User: The target is an OmpR/PhoB-type domain-containing protein from Pseudomonas.

Target sequence: MVKPFQFEELEARLNALLRRSSGFIQSTITAGPLLLDLNRKHAALGEQPLALTAYEYRILEYLMLHHQQVVPKERLMEQLYPDDDERDPNVIEVLVGRLRRKLDSSVAFKPIETVRGMGYLFNERCT

Starting nanobody, numbered sequentially like the target: DVQLVESGGGLVQPGGSLRLSCAASESTLSDYTMAWYRQGPGEQRELVAVINIDGYTYYADSVKGRFTISRDNAKNMVYLLMSNLRPEDTAVYYCNRILYEPWGQGTQVTVSS

Structure prediction before any mutation:
């Protein structure tokens, strides 16, 4: 007689597998010297912490999660200000400019590209 | 070193349609965000349409509603369907990975009566 398998244990194992397949376990994203800590909402270049504002961090996180894909300014607006129809779209250009200046560590690492007329591109692979 | 070949250009009357094709023999185009660009006489090359890896598409304002970028991953092809063509659409059209430096020969589109 085969010992019955507890349903609660099977259900717990299935839920853990679903969470891992959906990426719930991921806690960091890296691109070259850049590291994001998704749990703490912090960023660092090499060993040096970056002093990002909350909106600058959210832009960086979104661009890195969509690395190698064009992200229009309007999509960034929706992520940062989802119910704010009155906000000036130029705020995204200002925030990206500030973020770029904080990320500019060398000529070889300038990961955020402007795609003229379309939006922005995080032009590094993230892992 | 350029493995992309653009085709489908030609002479067309205003209001007409053309379908441009972009083929690759050695690269898997579905791995990249792909774009169509164009360069008119004496102009800088400008971005016309983008298809992201996830399939979302974006267009320059000058072509929105008239042009459609698409891809067929099984055939490893990217397309640009151009409709309601205008004389200002006259240009050499290029297909490429977004922000990638090497360019192909392009395909000439001429819109004239």
């Amino acid at each position: 007689m085969v010992k019955p398998f507890q349903f609660e244990e099977l259900e717990a194992r299935l839920n853990a597998l679903l969470r891992r397949s959906s990426g719930f376990i991921q806690s960091t994203i890296t691109a070259g010297p850049l590291l994001l800590d998704l749990n703490r909402k912090h960023a660092a270049l090499g060993e040096q912490p970056l002093a990002l504002t909350a909106y600058e961090y959210r832009i960086l996180e979104y661009l890195m999660l969509h690395h190698q894909q064009v992200v229009p300014k309007e999509r960034l607006m929706e992520q940062l200000y989802p119910d704010d129809d009155e906000r000036d779209p130029n705020v995204i250009e200002v925030l990206v400019g500030r973020l770029r200046r904080k990320l500019d560590s060398s000529v070889a690492f300038k990961p955020i590209e402007t795609v003229r007329g379309m939006g922005y591109l995080f032009n590094e692979r993230c892992t | 070193d350029v493995q992309l070949v653009e085709s489908g250009g030609g002479l067309v009357q205003p209001g007409g349609s053309l379908r441009l094709s972009c083929a690759a023999s050695e690269s898997t185009l579905s791995d990249y965000t792909m774009a169509w660009y164009r360069q008119g006489p004496g102009e800088q090359r400008e971005l016309v349409a983008v298809i992201n890896i996830d399939g979302y598409t974006y267009y320059a304002d000058s072509v929105k509603g008239r042009f459609t970028i698409s891809r067929d991953n099984a055939k490893n092809m990217v397309y640009l369907l151009m409709s309601n063509l205008r004389p200002e659409d006259t240009a050499v059209y290029y297909c490429n990975r977004i922000l990638y430096e090497p360019w192909g020969q392009g395909t000439q589109v001429t819109v004239s009566s």

Expert: Nothing here is measured: all structures and effects on binding are a model's predictions.

User: Tag the mutant carrying Y56->V and Y58->E as better, worse or a tie.

Expert: Predicted to be far worse. In the starting binder's CDR2, Y56 rests against target R75, while Y58 hydrogen-bonds to R75 and lies against target P72. The mutant has no reliable pose. Losing both rings may remove too much contact surface, though their effects cannot be separated. The starting design remains the parent.

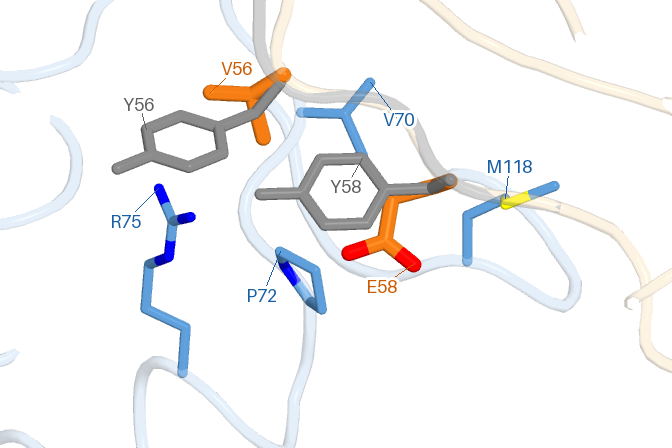
Y56->V and Y58->E overlaid on the parent's pose near target V70, P72, R75 and M118, with old side chains gray, new ones orange and target residues blue. Here and below, any dashes link polar atoms that lie close in one sampled model; the description keeps to bonds found in a majority of the models.

User: Does T33->V with L99->N reduce binding to the target?

Expert: No, predicted binding increases greatly, and this becomes the parent. In CDR1, T33 hydrogen-bonds to the backbone of target Q68. V33 bonds to Q68 through its own backbone and adds packing against Q68 and target L121. In CDR3, N99 gives up leucine's contact with L121 but gains a hydrogen bond to target E113.

Binder D31 and Y32 also pick up target R125 and Q68 respectively, while a few contacts with target Q69 and V70 disappear. A nonpolar group beside L121 and a donor beside E113 both make chemical sense, but neither can take sole credit.

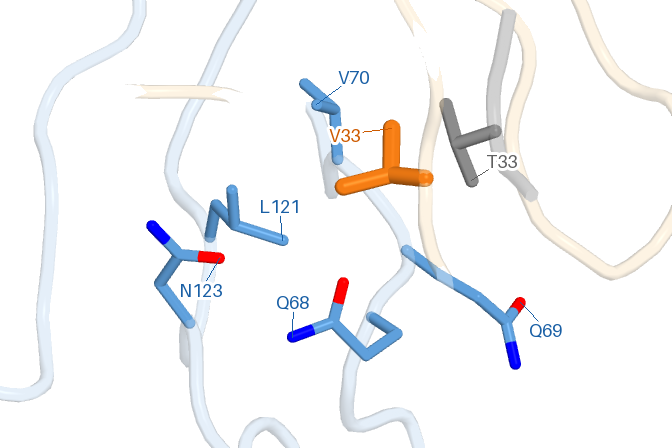
T33->V beside target Q68, Q69, V70, L121 and N123.

User: Will the target be bound less tightly after D31->L?

Expert: No, more tightly, according to the prediction, so L31 is carried forward. Both residues lie against target R125 and hydrogen-bond to it through the CDR1 backbone, so the contacts do not explain the gain. Leucine may suit the nonpolar stretch of the arginine side chain, and it costs less to shield from water than aspartate.

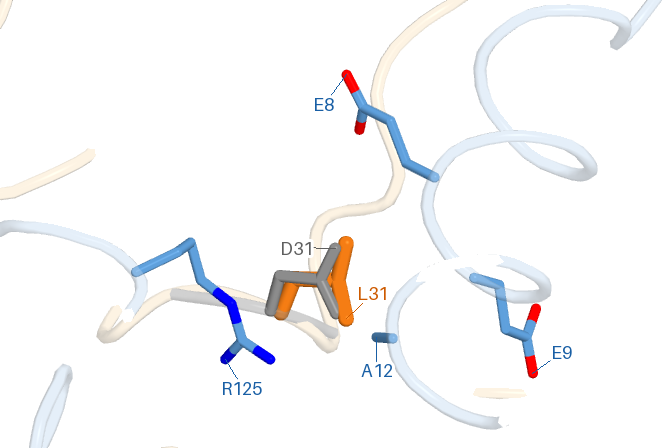
D31->L near target E8, E9, A12 and R125, with the old binder overlaid on the new pose.

User: Does binding get worse or better with L31->D and I53->L?

Expert: Worse, the model suggests, so the parent stays. D31 forms a salt bridge with target R125 but loses the backbone hydrogen bond. In CDR2, I53 touches target Q68 and Q69 and shares a backbone-to-backbone bond with Q68, whereas L53 keeps only the packing against Q68. Reversing the favorable change at 31 probably contributes, and isoleucine's branching may fit better at 53.

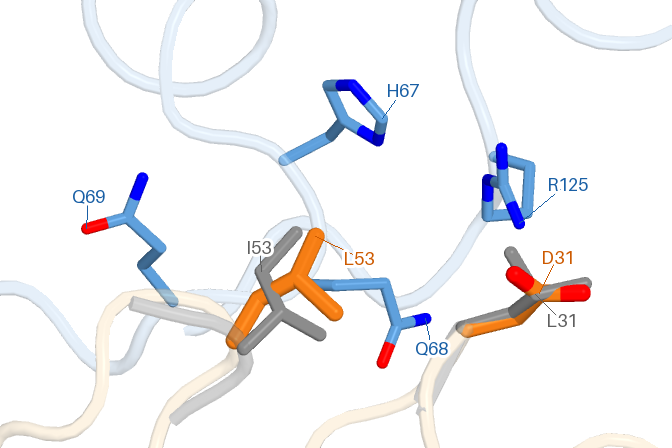
L31->D and I53->L near target H67, Q68, Q69 and R125, with the old binder overlaid on the new pose.

User: Explain what T28->E and Y58->T do to binding.

Expert: They are predicted to impair it severely, and both are dropped. T28 in CDR1 has no lasting contact with the target. Y58, in the current parent, hydrogen-bonds to the backbone of target V70 and lies against V70, P72 and M118. The mutant finds no dependable pose. Threonine is too short to replace that ring and its distant hydroxyl, making it the likelier cause.

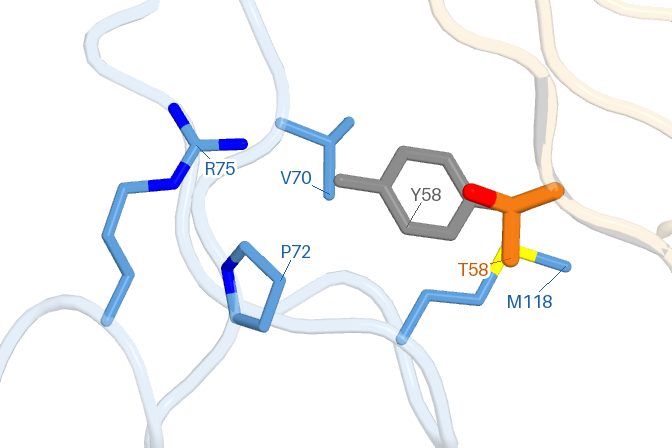
Y58->T overlaid on the parent's pose near target V70, P72, R75 and M118.

User: Where does the mutant with E26->Q and I98->T land relative to the parent?

Expert: Far below it in the predictions, so the parent is kept. E26 in CDR1 makes no steady contact, but I98 in CDR3 sits against target L121 and bonds through its backbone to target N123. No convincing pose emerges for the mutant. I suspect the smaller, more polar threonine weakens a hydrophobic contact, although Q26 cannot be cleared.

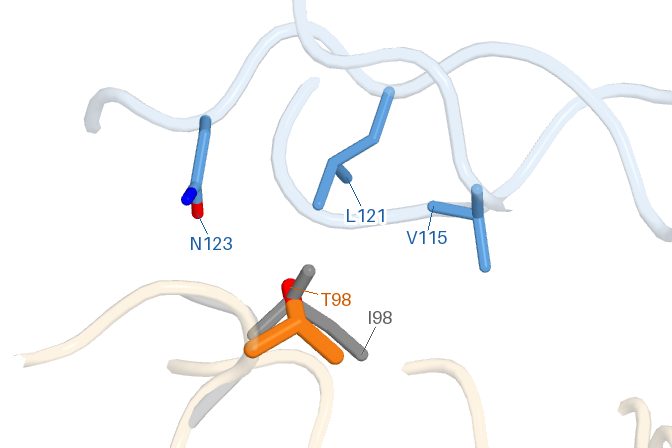
I98->T overlaid on the parent's pose near target V115, L121 and N123.

User: Better, worse or a tie for S27->F with Y32->I?

Expert: Much worse, as modelled, and neither is kept. Both are in CDR1, where S27 does not consistently touch the target and Y32 lies against target Q68 and R125. The mutant cannot be placed with confidence. Isoleucine may lack the reach and flat face to cover both residues, or the bulky F27 may disturb the loop.

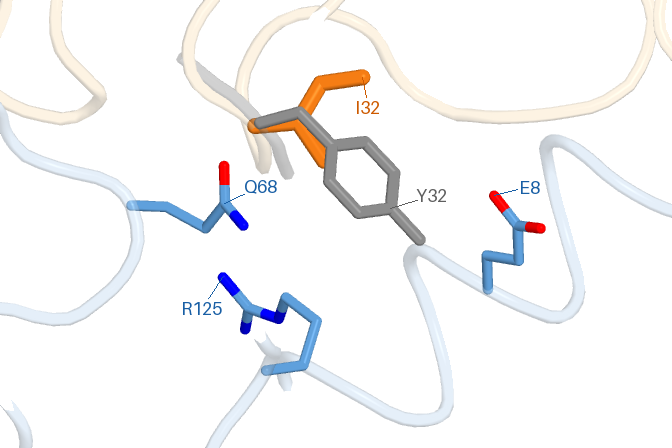
Y32->I overlaid on the parent's pose near target E8, Q68 and R125.

User: Do Y56->R and Y100->R together reduce binding?

Expert: No, they increase predicted binding, and this mutant becomes the parent. Neither tyrosine holds a steady contact going into this step. R100 in CDR3 forms a salt bridge with target E124 and a hydrogen bond to the backbone of target N123, a good match for a long, positive side chain. R56 sits near target R75, where like charges should repel. R100 looks the likelier source of the gain, but the two arrive together.

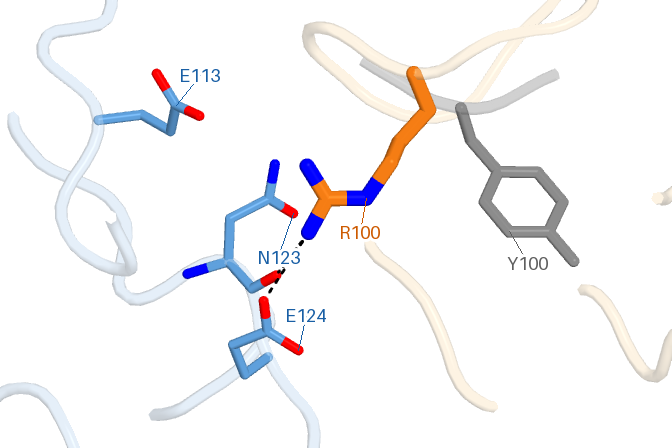
Y100->R beside target E113, N123 and E124.

User: Is the target bound less tightly after R56->Q?

Expert: No, about equally tightly in the model, so the parent keeps R56. Glutamine removes the positive charge near target R75 and makes no stable contact of its own. The repulsion seems to cost little, and arginine here seems to offer nothing special, which fits R100 supplying the previous gain.

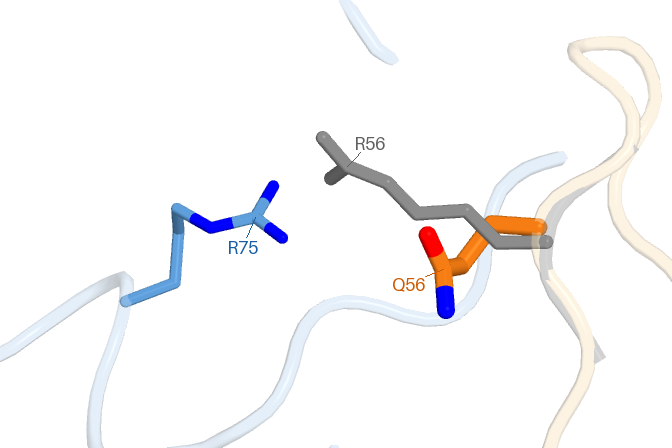
R56->Q near target R75.

User: Can you tell me whether N52->W with Y58->W makes binding worse or better?

Expert: Much worse, by prediction, and the parent stands. N52 in CDR2 tucks against target Q69 and V70, and both it and Y58 hydrogen-bond to the V70 backbone. With two tryptophans there is no reliable pose. The large rings may crowd this stretch and fail to reproduce those bonds.

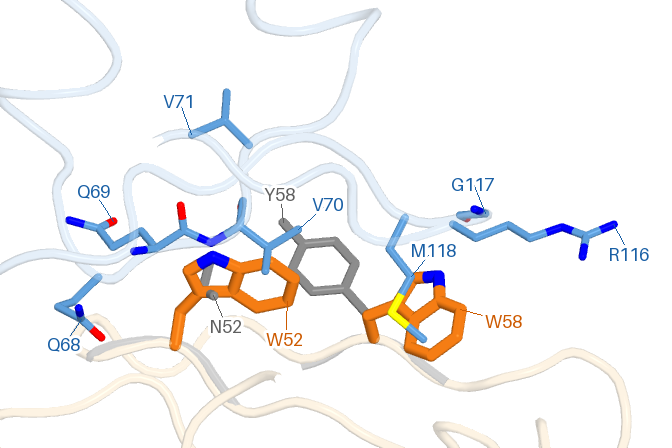
N52->W and Y58->W overlaid on the parent's pose near target Q68, Q69, V70 and M118.

User: What do V33->Y and N52->T do to binding?

Expert: They sharply impair computed binding, so both are discarded. V33 fits against target Q68 and L121, and N52 bonds to the backbone of target V70. The mutant yields no trustworthy pose. Tyrosine may be too large for valine's space, and threonine may not reach the backbone as asparagine does. Either could be responsible.

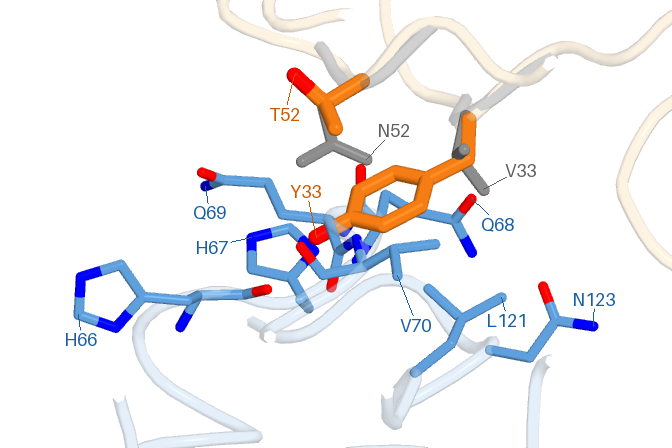
V33->Y and N52->T overlaid on the parent's pose near target Q68, Q69, V70 and L121.

User: Where does Y32->E land against the parent?

Expert: Below it in predicted binding, so Y32 stays. Glutamate still touches target Q68 but loses tyrosine's contact with target R125. Two backbone hydrogen bonds also go, from binder L31 to R125 and from binder I53 to Q68. Since this is a single mutation, it suggests that the ring helps seat its neighbors as well as making its own contacts.

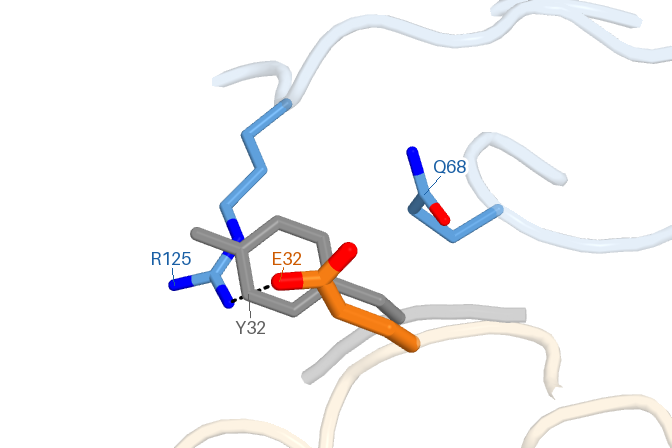
Y32->E beside target Q68 and R125.

User: How would you tag L31->F with D54->P: better, worse or a tie?

Expert: Far worse is the prediction, leaving the parent unchanged. L31 lies against target R125 and bonds to it through the backbone, while D54 in CDR2 touches target Q69. The mutant's placement is uncertain. Proline restricts the backbone and could distort the loop next to I53, or phenylalanine could be too bulky at 31.

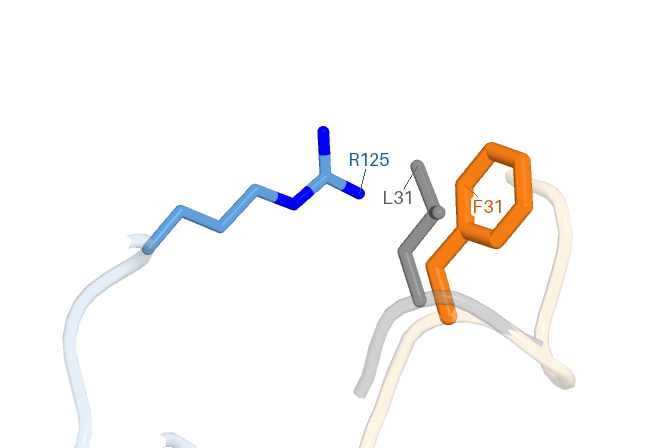
L31->F beside target R125.

User: Does Y32->D reduce binding?

Expert: Yes, it reduces predicted binding, and Y32 is retained. Aspartate forms a salt bridge with target R125, but the ring's packing against R125 and target Q68 is gone. The backbone bonds from binder L31 and I53 vanish, as with glutamate, and binder I98 loses a contact it makes with target V115 in this parent. Pairing charges apparently cannot replace the fit of the ring.

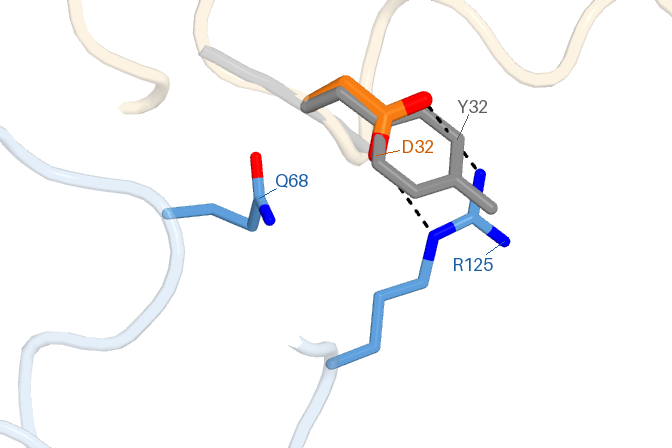
Y32->D beside target Q68 and R125.

User: Will the binder hold less tightly after T28->N?

Expert: No, the expected binding is about the same, and the parent keeps T28. Neither residue makes a lasting contact with the target, so this CDR1 position seems to tolerate a modest polar swap. That fits Y58->T being the main problem in the earlier pair, although asparagine does not test the charge of E28.

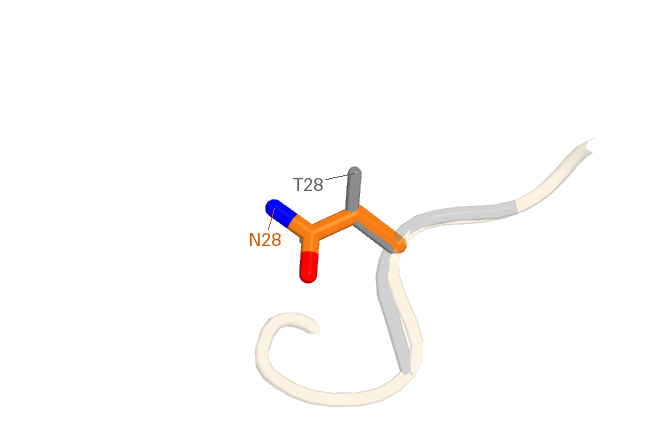
T28->N with the old binder overlaid on the new pose and no target residue close enough to draw.

User: Is binding worse or better with R56->T and Y58->W?

Expert: Far worse in the model, so neither is carried forward. T56 removes the like charge near target R75 and makes no steady contact. W58 still covers target V70, P72 and M118 but loses tyrosine's hydrogen bond to the V70 backbone, and binder I98 slips off target V115. Because position 56 tolerates glutamine, tryptophan is the stronger suspect: an aromatic ring alone may not suffice at 58.

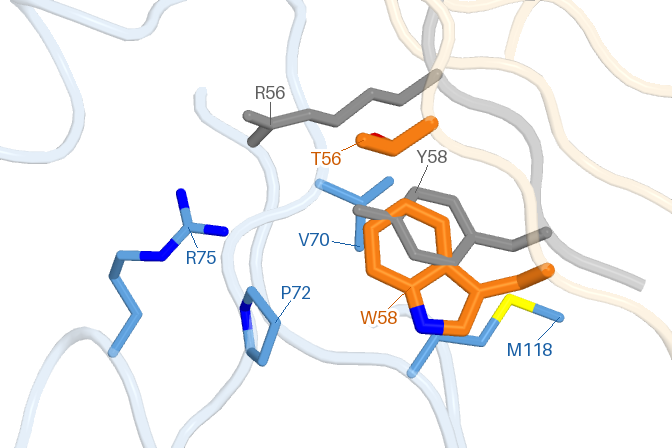
R56->T and Y58->W near target V70, P72, R75 and M118.

User: Explain the effect of L31->D with Y58->E.

Expert: Predicted binding is impaired, and the parent stays. D31 touches target R125 without the backbone bond. E58 keeps only the contact with target M118, losing V70 and P72, a largely nonpolar patch that probably suits a carboxylate poorly.

The interface also rearranges. Binder R56 now bonds to the V70 backbone, and binder R97 and R100 add contacts with target N123, while binder N52 and N99 lose packing against target V70 and E113 respectively. The gains evidently do not cover the losses.

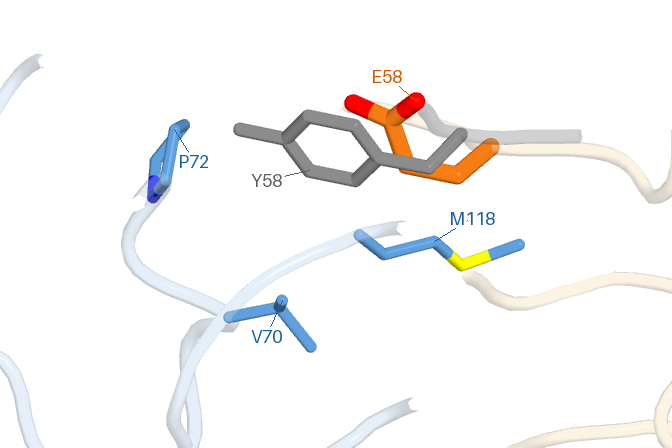
Y58->E beside target V70, P72 and M118.

User: Which design is best overall, and what does this target want from a binder?

Expert: The best carries D31->L, T33->V, Y56->R, L99->N and Y100->R. It has a confidently modelled interface and is predicted to bind far better than the start.

Final sequence: DVQLVESGGGLVQPGGSLRLSCAASESTLSLYVMAWYRQGPGEQRELVAVINIDGRTYYADSVKGRFTISRDNAKNMVYLLMSNLRPEDTAVYYCNRINREPWGQGTQVTVSS

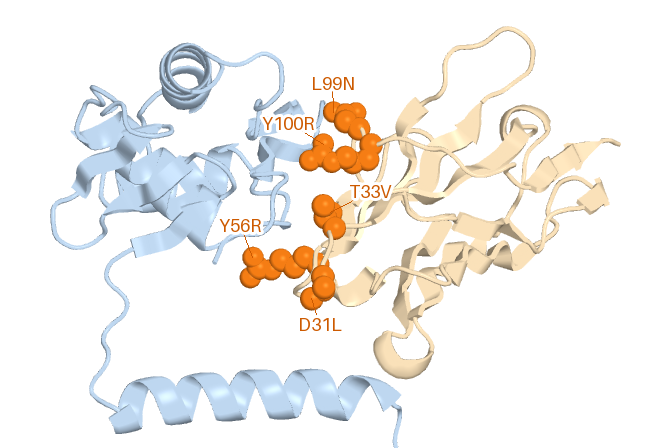
The final complex, with the target pale blue, the binder pale orange and side chains that differ from the start as orange spheres.

The predictions favor a binder that combines close packing with hydrogen bonds along target Q68 to V70 and N123 to R125. In CDR1, they prefer leucine over aspartate at 31 against target R125, tyrosine at 32 across Q68 and R125, and a compact valine at 33 against Q68 and L121.

In CDR2, they favor keeping N52 and Y58, which bond to the target's V70 backbone, and I53 beside target Q68 and Q69. Binder L47 in the framework and V50 join Y58 against target M118. In CDR3, they favor hydrophobic I98 against target V115 and L121, a donor such as N99 for target E113, and positive R100 for target E124. Binder positions 28 and 56 each tolerate a polar swap.

The predictions argue against acids at 31 or 32, even with a salt bridge available, and against replacing Y58. Extra bulk at 33 or 52, proline at 54 and a polar residue at 98 also look risky. Apart from the results at 31 and 32, these side-chain preferences rest on paired mutations and predicted contacts, so they are less certain.